Q: How can a binder grip a surface where long, charged arginines surround a few hydrophobic side chains? That is the problem on small ribosomal subunit protein uS19.

The target sequence is MGRSSKKGPYIDPKLKKKIDELNRTGERRVIRTWARDCTIFPEMVGHTIAVHDGRRHVPIYITEQMVGHKLGEFAPTRTYRGHGKDAERTTRRR

The starting 92-residue minibinder is GEEEEEEEEGMSEEEFARDLIEGFKELSKRILARVKSPEIRARLRKLFAEGAELLKKYYELGDEAFLDQFERNMRMVMRLLRRAKREEARQQ

The two are predicted to dock like this:
């Protein structure tokens, strides 16, 4: 088990299960998740996913251009400490 | 194991709905602050205000039609944001 759980994008199995079920039934509802590191899949397009940003859930409407990005990229937080000074340096190097 | 996620309510549905609507409003303000075009910003402001009301009604009344309308509004928001990005790039 020392190889890390995944090398590629993370896929939250509970979120995927919910998406697949809603797509199958046609039911519409806001999907609540804490999986900020989940990669956005094509099947998510057109859904509204409430992503937790550390303080509250933020509703994110998923578009095709978001596919491949992480959910958390669209729910930035103001409460984590690194978003100011130290983050500026790290962000510049990305 | 899996944490069965019927969390049984770390948050009540009313708290979640209030939280979600507040989060939407905050996101909307951040987006509006970035849009330079006054025309697009005015259209976005209307769509965001309608969206917040639609989410409120969705949770108050439980009718999926309100969520469907919210999502249609958000499709228009995304189109306008893409247009704003193109206009900003053209000015550069």
């Amino acid at each position: 088990m020392g190889r890390s759980s995944k090398k590629g994008p993370y896929i939250d199995p509970k979120l995927k299960k919910k998406i697949d079920e809603l797509n199958r039934t046609g039911e519409r509802r806001v999907i609540r998740t804490w999986a900020r590191d989940c990669t956005i899949f094509p099947e998510m397009v057109g859904h509204t996913i409430a992503v937790h940003d550390g303080r509250r859930h933020v509703p994110i409407y998923i578009t095709e251009q978001m596919v491949g990005h992480k959910l958390g990229e669209f729910a930035p937080t103001r409460t984590y400490r690194g978003h100011g000074k130290d983050a500026e340096r790290t962000t510049r190097r990305r | 194991g899996e944490e069965e996620e019927e969390e049984e309510e770390g948050m009540s549905e009313e708290e979640f709905a209030r939280d979600l609507i507040e989060g939407f409003k905050e996101l909307s303000k951040r987006i509006l602050a970035r849009v330079k075009s006054p025309e697009i910003r005015a259209r976005l402001r209307k769509l965001f205000a309608e969206g917040a009301e639609l989410l409120k009604k969705y949770y108050e009344l439980g009718d999926e039609a309100f969520l469907d309308q919210f999502e249609r509004n958000m499709r228009m928001v995304m189109r306008l944001l893409r247009r704003a990005k193109r206009e900003e790039a053209r000015q550069q």

A: Mainly through its first and third helices, which meet the target's strands and neighboring loops. Every structure and binding effect here is a computational prediction rather than a measurement. Each trial makes replacements in the baseline, the best binder so far.

Q: What does E26A+L67V do?

A: It is expected to reduce affinity greatly. Binder Glu26 forms a salt bridge with target Arg56, while binder Leu67 rests against target Arg28, Arg29 and Val30. Losing the charge or shortening the hydrophobic reach could be responsible; the variant has no reliable pose.

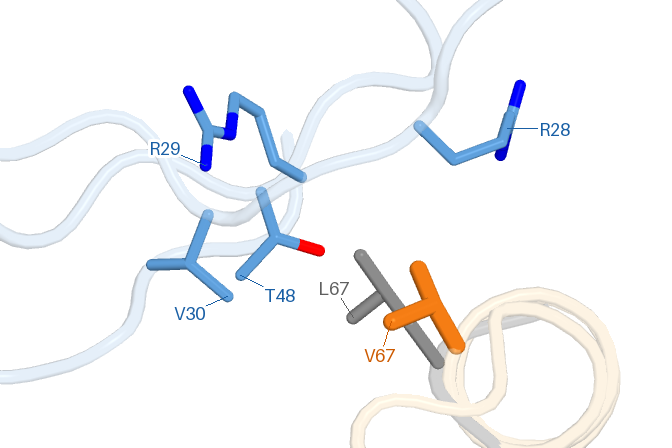
L67V overlaid on the earlier pose near target Arg28, Arg29 and Val30, with the old side chain gray, the new orange and the target blue. Dashes in these pictures mark polar contacts in a single prediction; only those that persist from model to model count as bonds in the text.

Q: And D19E+E71Y?

A: By the model, this is far less likely to bind, and its placement is uncertain. Binder Asp19 pairs with target Arg56 and hydrogen-bonds to the His57 backbone; binder Glu71 engages target Arg28, Thr48 and Tyr61. Both replacements are larger and may crowd these sites.

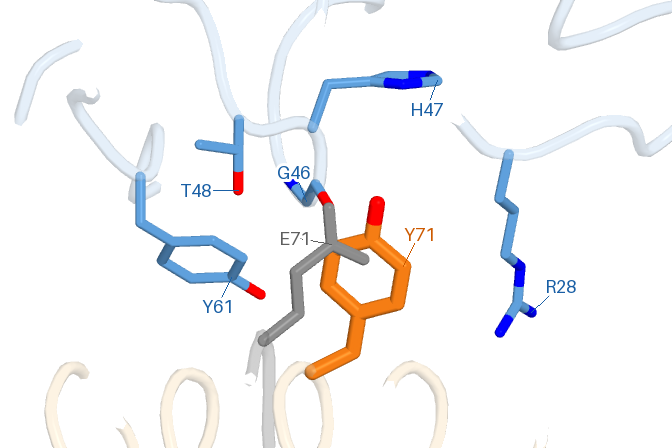
E71Y beside target Arg28, Thr48 and Tyr61.

Q: How does M11I+L55R+E64Q fare?

A: A large drop in affinity is expected. Binder Met11 and Leu55 only graze the target, and Glu64 lies against target Arg28, near the like-charged Glu27. These modest contacts do not explain why no dependable pose emerges.

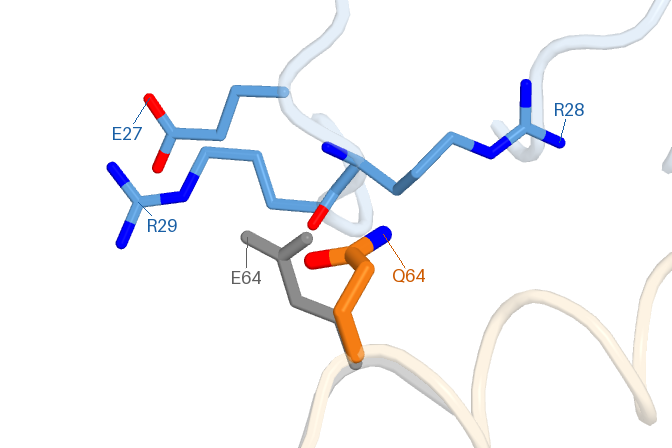
E64Q overlaid on the earlier pose near target Glu27, Arg28 and Arg29.

Q: What about L20M+G23E+E64D?

A: Binding is much less likely, by the model, with no settled pose. Binder Leu20 covers target Ala50, His57, Val58 and Pro59, and Gly23 skims the same strand. Glutamate may not fit where glycine sits, though the other replacements could contribute.

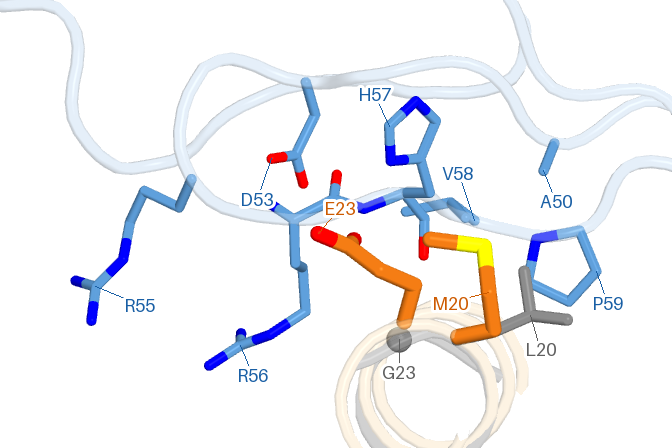
L20M and G23E overlaid on the earlier pose near target His57, Val58 and Pro59.

Q: What follows from L27S+E64L?

A: Expected affinity is about unchanged, so the baseline stays. Binder position 27 loosens its hold on target Val58, and position 64 on target Arg28. Removing the repulsion from target Glu27 may offset those losses.

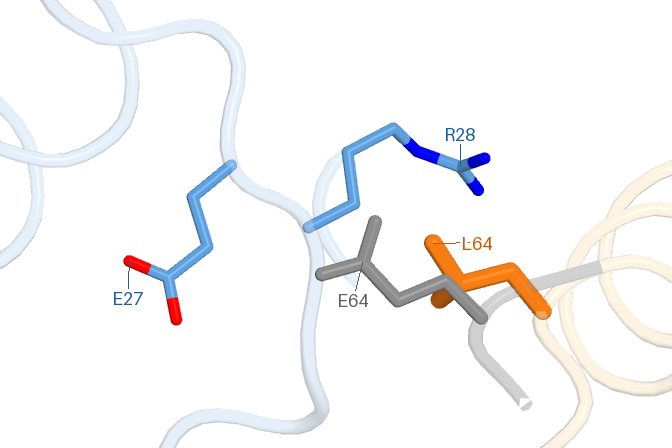
E64L beside target Glu27 and Arg28.

Q: And E9N+D19S+M78Q?

A: This is expected to enhance affinity and becomes the baseline. Binder Ser19 gives up aspartate's salt bridge to target Arg56, Gln78 keeps methionine's contact with target Thr63, and position 9 stays clear. Binder Arg30 gains contact with target Pro76. That salt bridge appears dispensable, but no single replacement can take the credit.

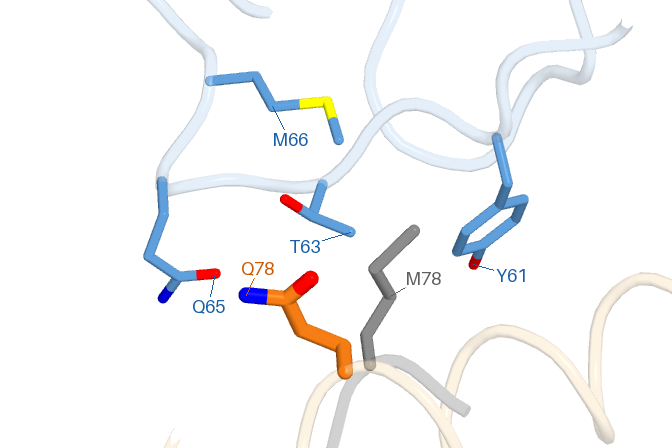
M78Q among target Tyr61, Thr63 and Gln65.

Q: What happens with R18L+L61E?

A: The model makes it far less likely to bind. Neither binder position steadily touches the target, before or after, yet the pose shifts and binder Arg30 leaves target Pro76. An effect on the binder's own fold is possible.

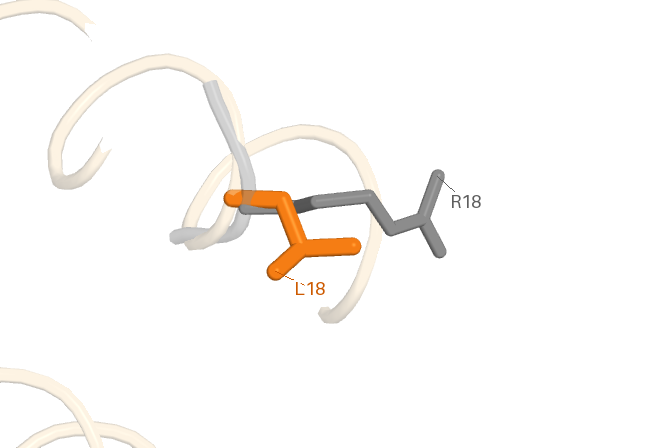
R18L, with the old binder overlaid on the new pose and no target residue close enough to draw.

Q: How about E2L+M11E+D68T?

A: Affinity is expected to rise, and these replacements carry forward. Binder Glu11 now brushes target Arg32, a suitable partner for an acid, while Leu2 makes no steady contact. Binder Thr68 surrenders aspartate's salt bridge to target Arg28, so the contacts explain the gain poorly.

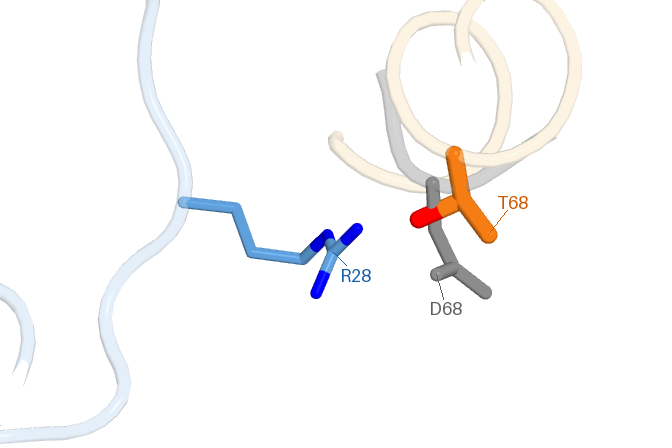
D68T beside target Arg28.

Q: What does E13R+E71A do?

A: It is more likely to bind, by the model, and becomes the baseline. Binder Ala71 loses glutamate's bonds to target Arg28 and Thr48, and Arg13 just reaches target Arg32. The pose shifts: binder Leu20 and Leu27 leave target Val58, Glu8 forms salt bridges with target Lys18 and Arg32, and Asn9 meets target Trp34. The smaller alanine may permit this reseating.

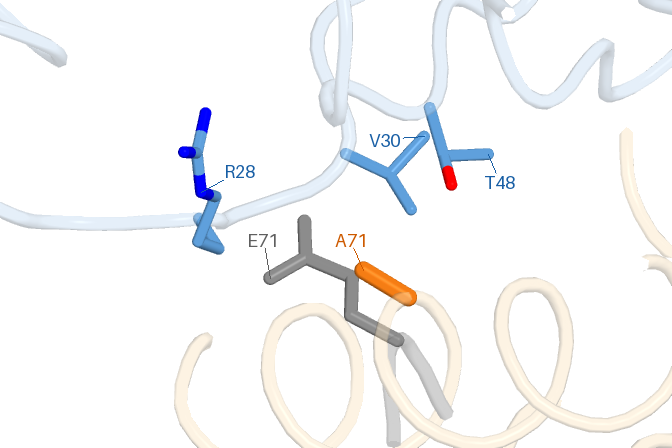
E71A near target Arg28, Val30 and Thr48, with the old binder overlaid on the new pose.

Q: And E5L+E8Y+F24I?

A: These are expected to reduce affinity sharply. The pose moves, and the binder loses Glu5's backbone hydrogen bond to target Arg32, Glu8's salt bridges and most of Phe24's contact with target Pro59. Uncharged side chains probably suit the basic patch less well.

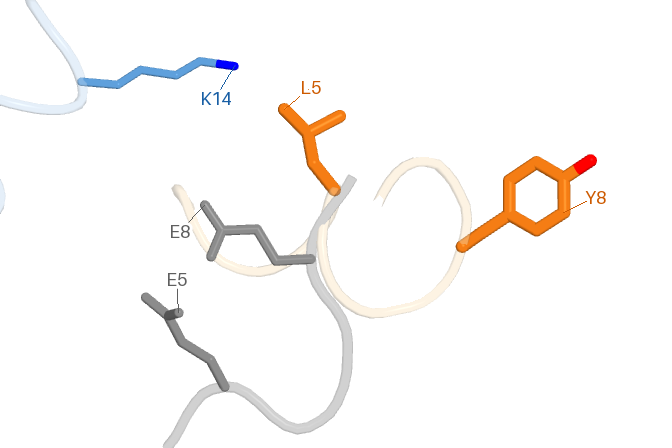
E8Y and E5L with target Lys14, the old binder overlaid on the new pose.

Q: What comes of L2I+E5A+L27D?

A: Binding becomes far less likely, by the model, and no trustworthy pose remains. In the baseline, binder Leu2 touches target Lys18, Glu5 bonds to target Arg32, and Leu27 lies on target Pro59. A charge against that nonpolar ring could be costly.

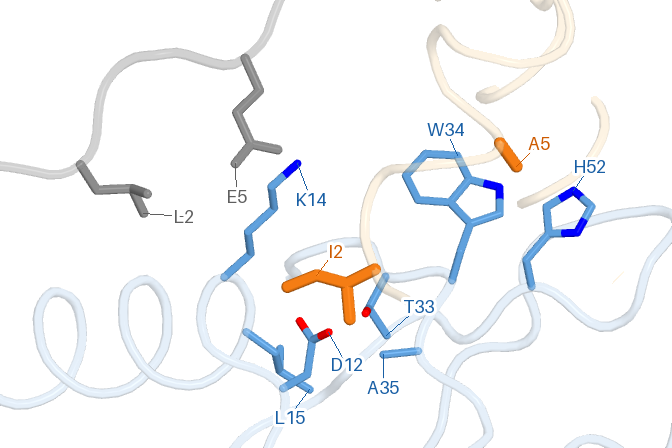
L2I and E5A overlaid on the earlier pose near target Lys14, Leu15 and Trp34.

Q: How does L2Y+E6Q+E8Q compare?

A: It is expected to reduce affinity. All three binder loop positions end up without steady contact, releasing target Lys18, Arg32 and Trp34. Glutamine resembles glutamate but cannot form salt bridges, which suggests that charge helps anchor this loop.

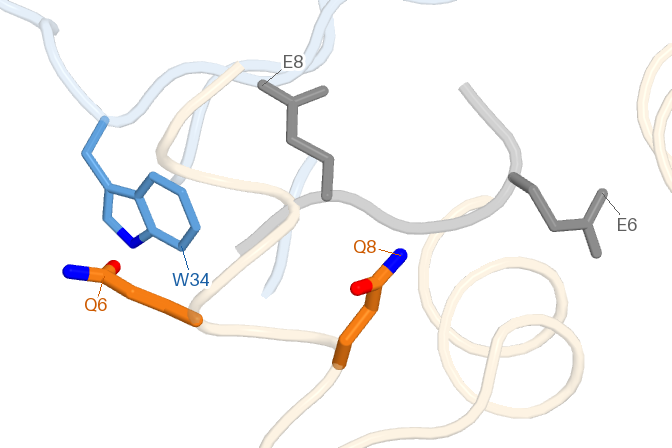
E8Q and E6Q with target Trp34, the old binder overlaid on the new pose.

Q: What about F16V+L27Y?

A: Much lower affinity is expected. Binder Phe16 spans target Arg32, Ala50 and His57, whereas valine reaches only Arg32. Binder Tyr27 trades leucine's contact with target Pro59 for a glancing one with Val58, and Glu8 and Glu11 lose bonds to target Arg32. The aromatic ring at 16 may support that neighboring network.

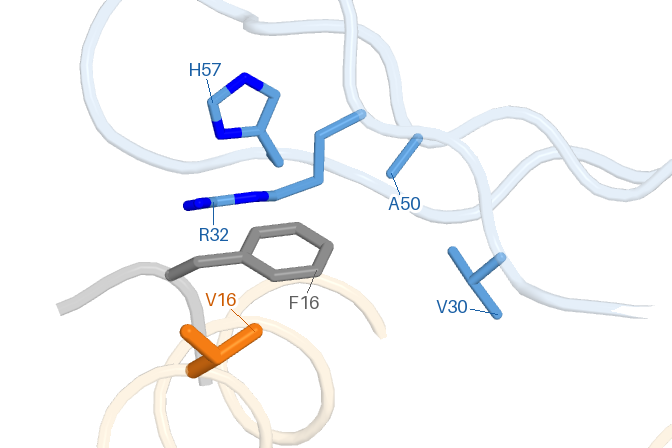
F16V among target Arg32, Ala50 and His57.

Q: And F70L+A71R+R75W?

A: By the model, the variant is much less likely to bind and cannot be placed reliably. Binder Phe70 bridges target Val30 and Pro59, and Arg75 lies on target Tyr61. Arginine at 71 would add bulk and positive charge near target Arg28, one plausible cause.

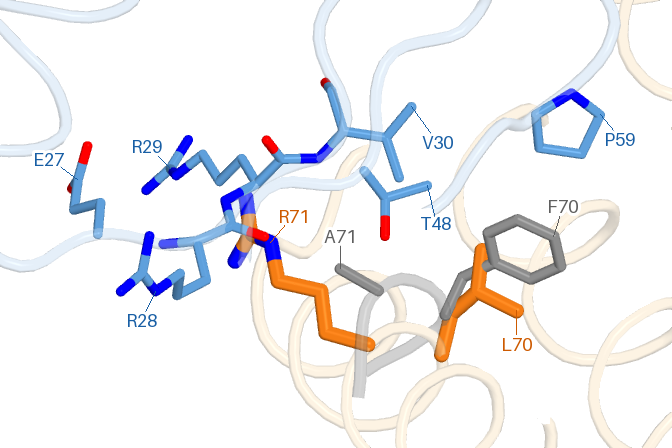
A71R and F70L overlaid on the earlier pose near target Arg28, Val30 and Pro59.

Q: What does E5R+E26F+R75N change?

A: Expected affinity holds roughly level, and the baseline is kept. Binder Arg5 lacks glutamate's backbone bond to target Arg32, Phe26 still lies against target Arg56, and Asn75 adds a hydrogen bond to target Tyr61. These positions seem tolerant, unless the effects cancel.

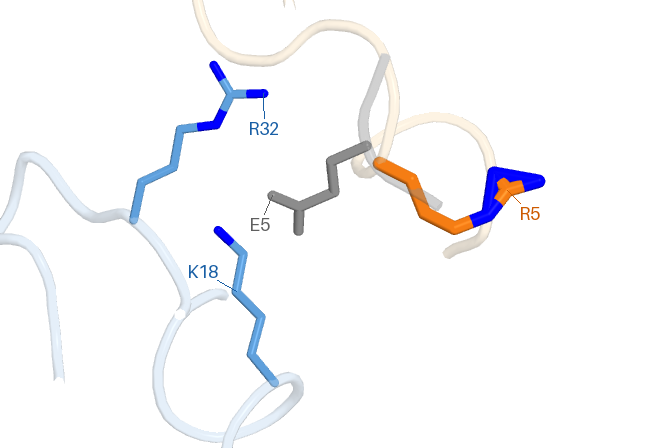
E5R near target Lys18 and Arg32.

Q: And S19Y+T68Y+M74V?

A: A steep loss of affinity is expected, with no credible pose. In the baseline, binder Ser19 hydrogen-bonds to the target's His57 backbone, Thr68 touches target Arg29, and Met74 reaches target Thr48 and Pro59. The tyrosines may be too bulky, or valine too short.

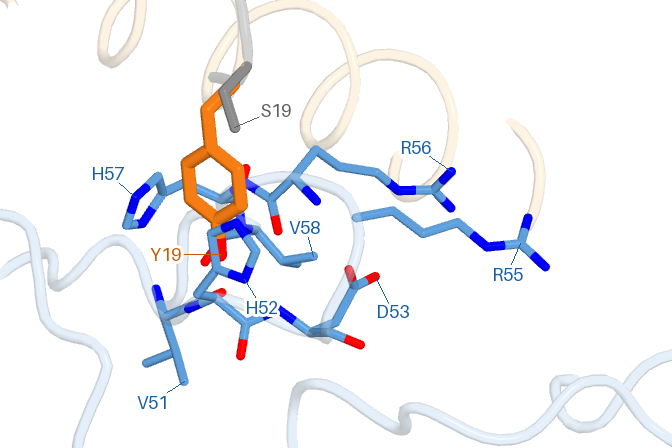
S19Y overlaid on the earlier pose near target Arg55, Arg56 and His57.

Q: Which design comes out best?

A: The one carrying E2L+E9N+M11E+E13R+D19S+D68T+E71A+M78Q. By the model, it is far more likely to bind than the start, and its interface is confidently predicted.

Its sequence is GLEEEEEENGESREEFARSLIEGFKELSKRILARVKSPEIRARLRKLFAEGAELLKKYYELGDEAFLTQFARNMRMVQRLLRRAKREEARQQ

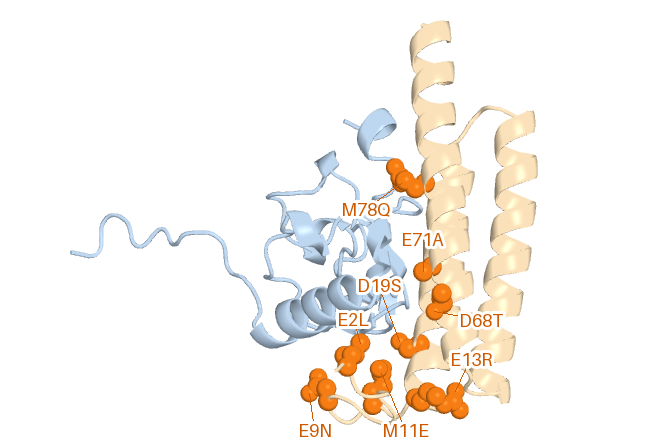
The final complex, with the target pale blue, the binder pale orange and side chains that differ from the start as orange spheres.

Q: What does this target want from a binder?

A: The predictions favor a hydrophobic center with acidic edges, though grouped replacements leave individual roles uncertain. Binder Phe16 covers target Arg32, Ala50 and His57. Binder Leu20, Phe24, Leu27, Phe70 and Met74 gather around target Pro59, while Leu67 and Phe70 cover target Val30.

At the edges, they favor binder Glu8 and Glu11 facing the target's basic patch at Lys18 and Arg32, beside Trp34. Binder Glu64 pairs with target Arg29, and polar side chains at 75 and 78 suit target Tyr61. Small side chains fare best at 19 and 71, even at the price of salt bridges.

They disfavor bulk at binder positions 19, 23 and 71, loss of the acid at 8, aspartate or tyrosine at 27, and smaller replacements for the central phenylalanines.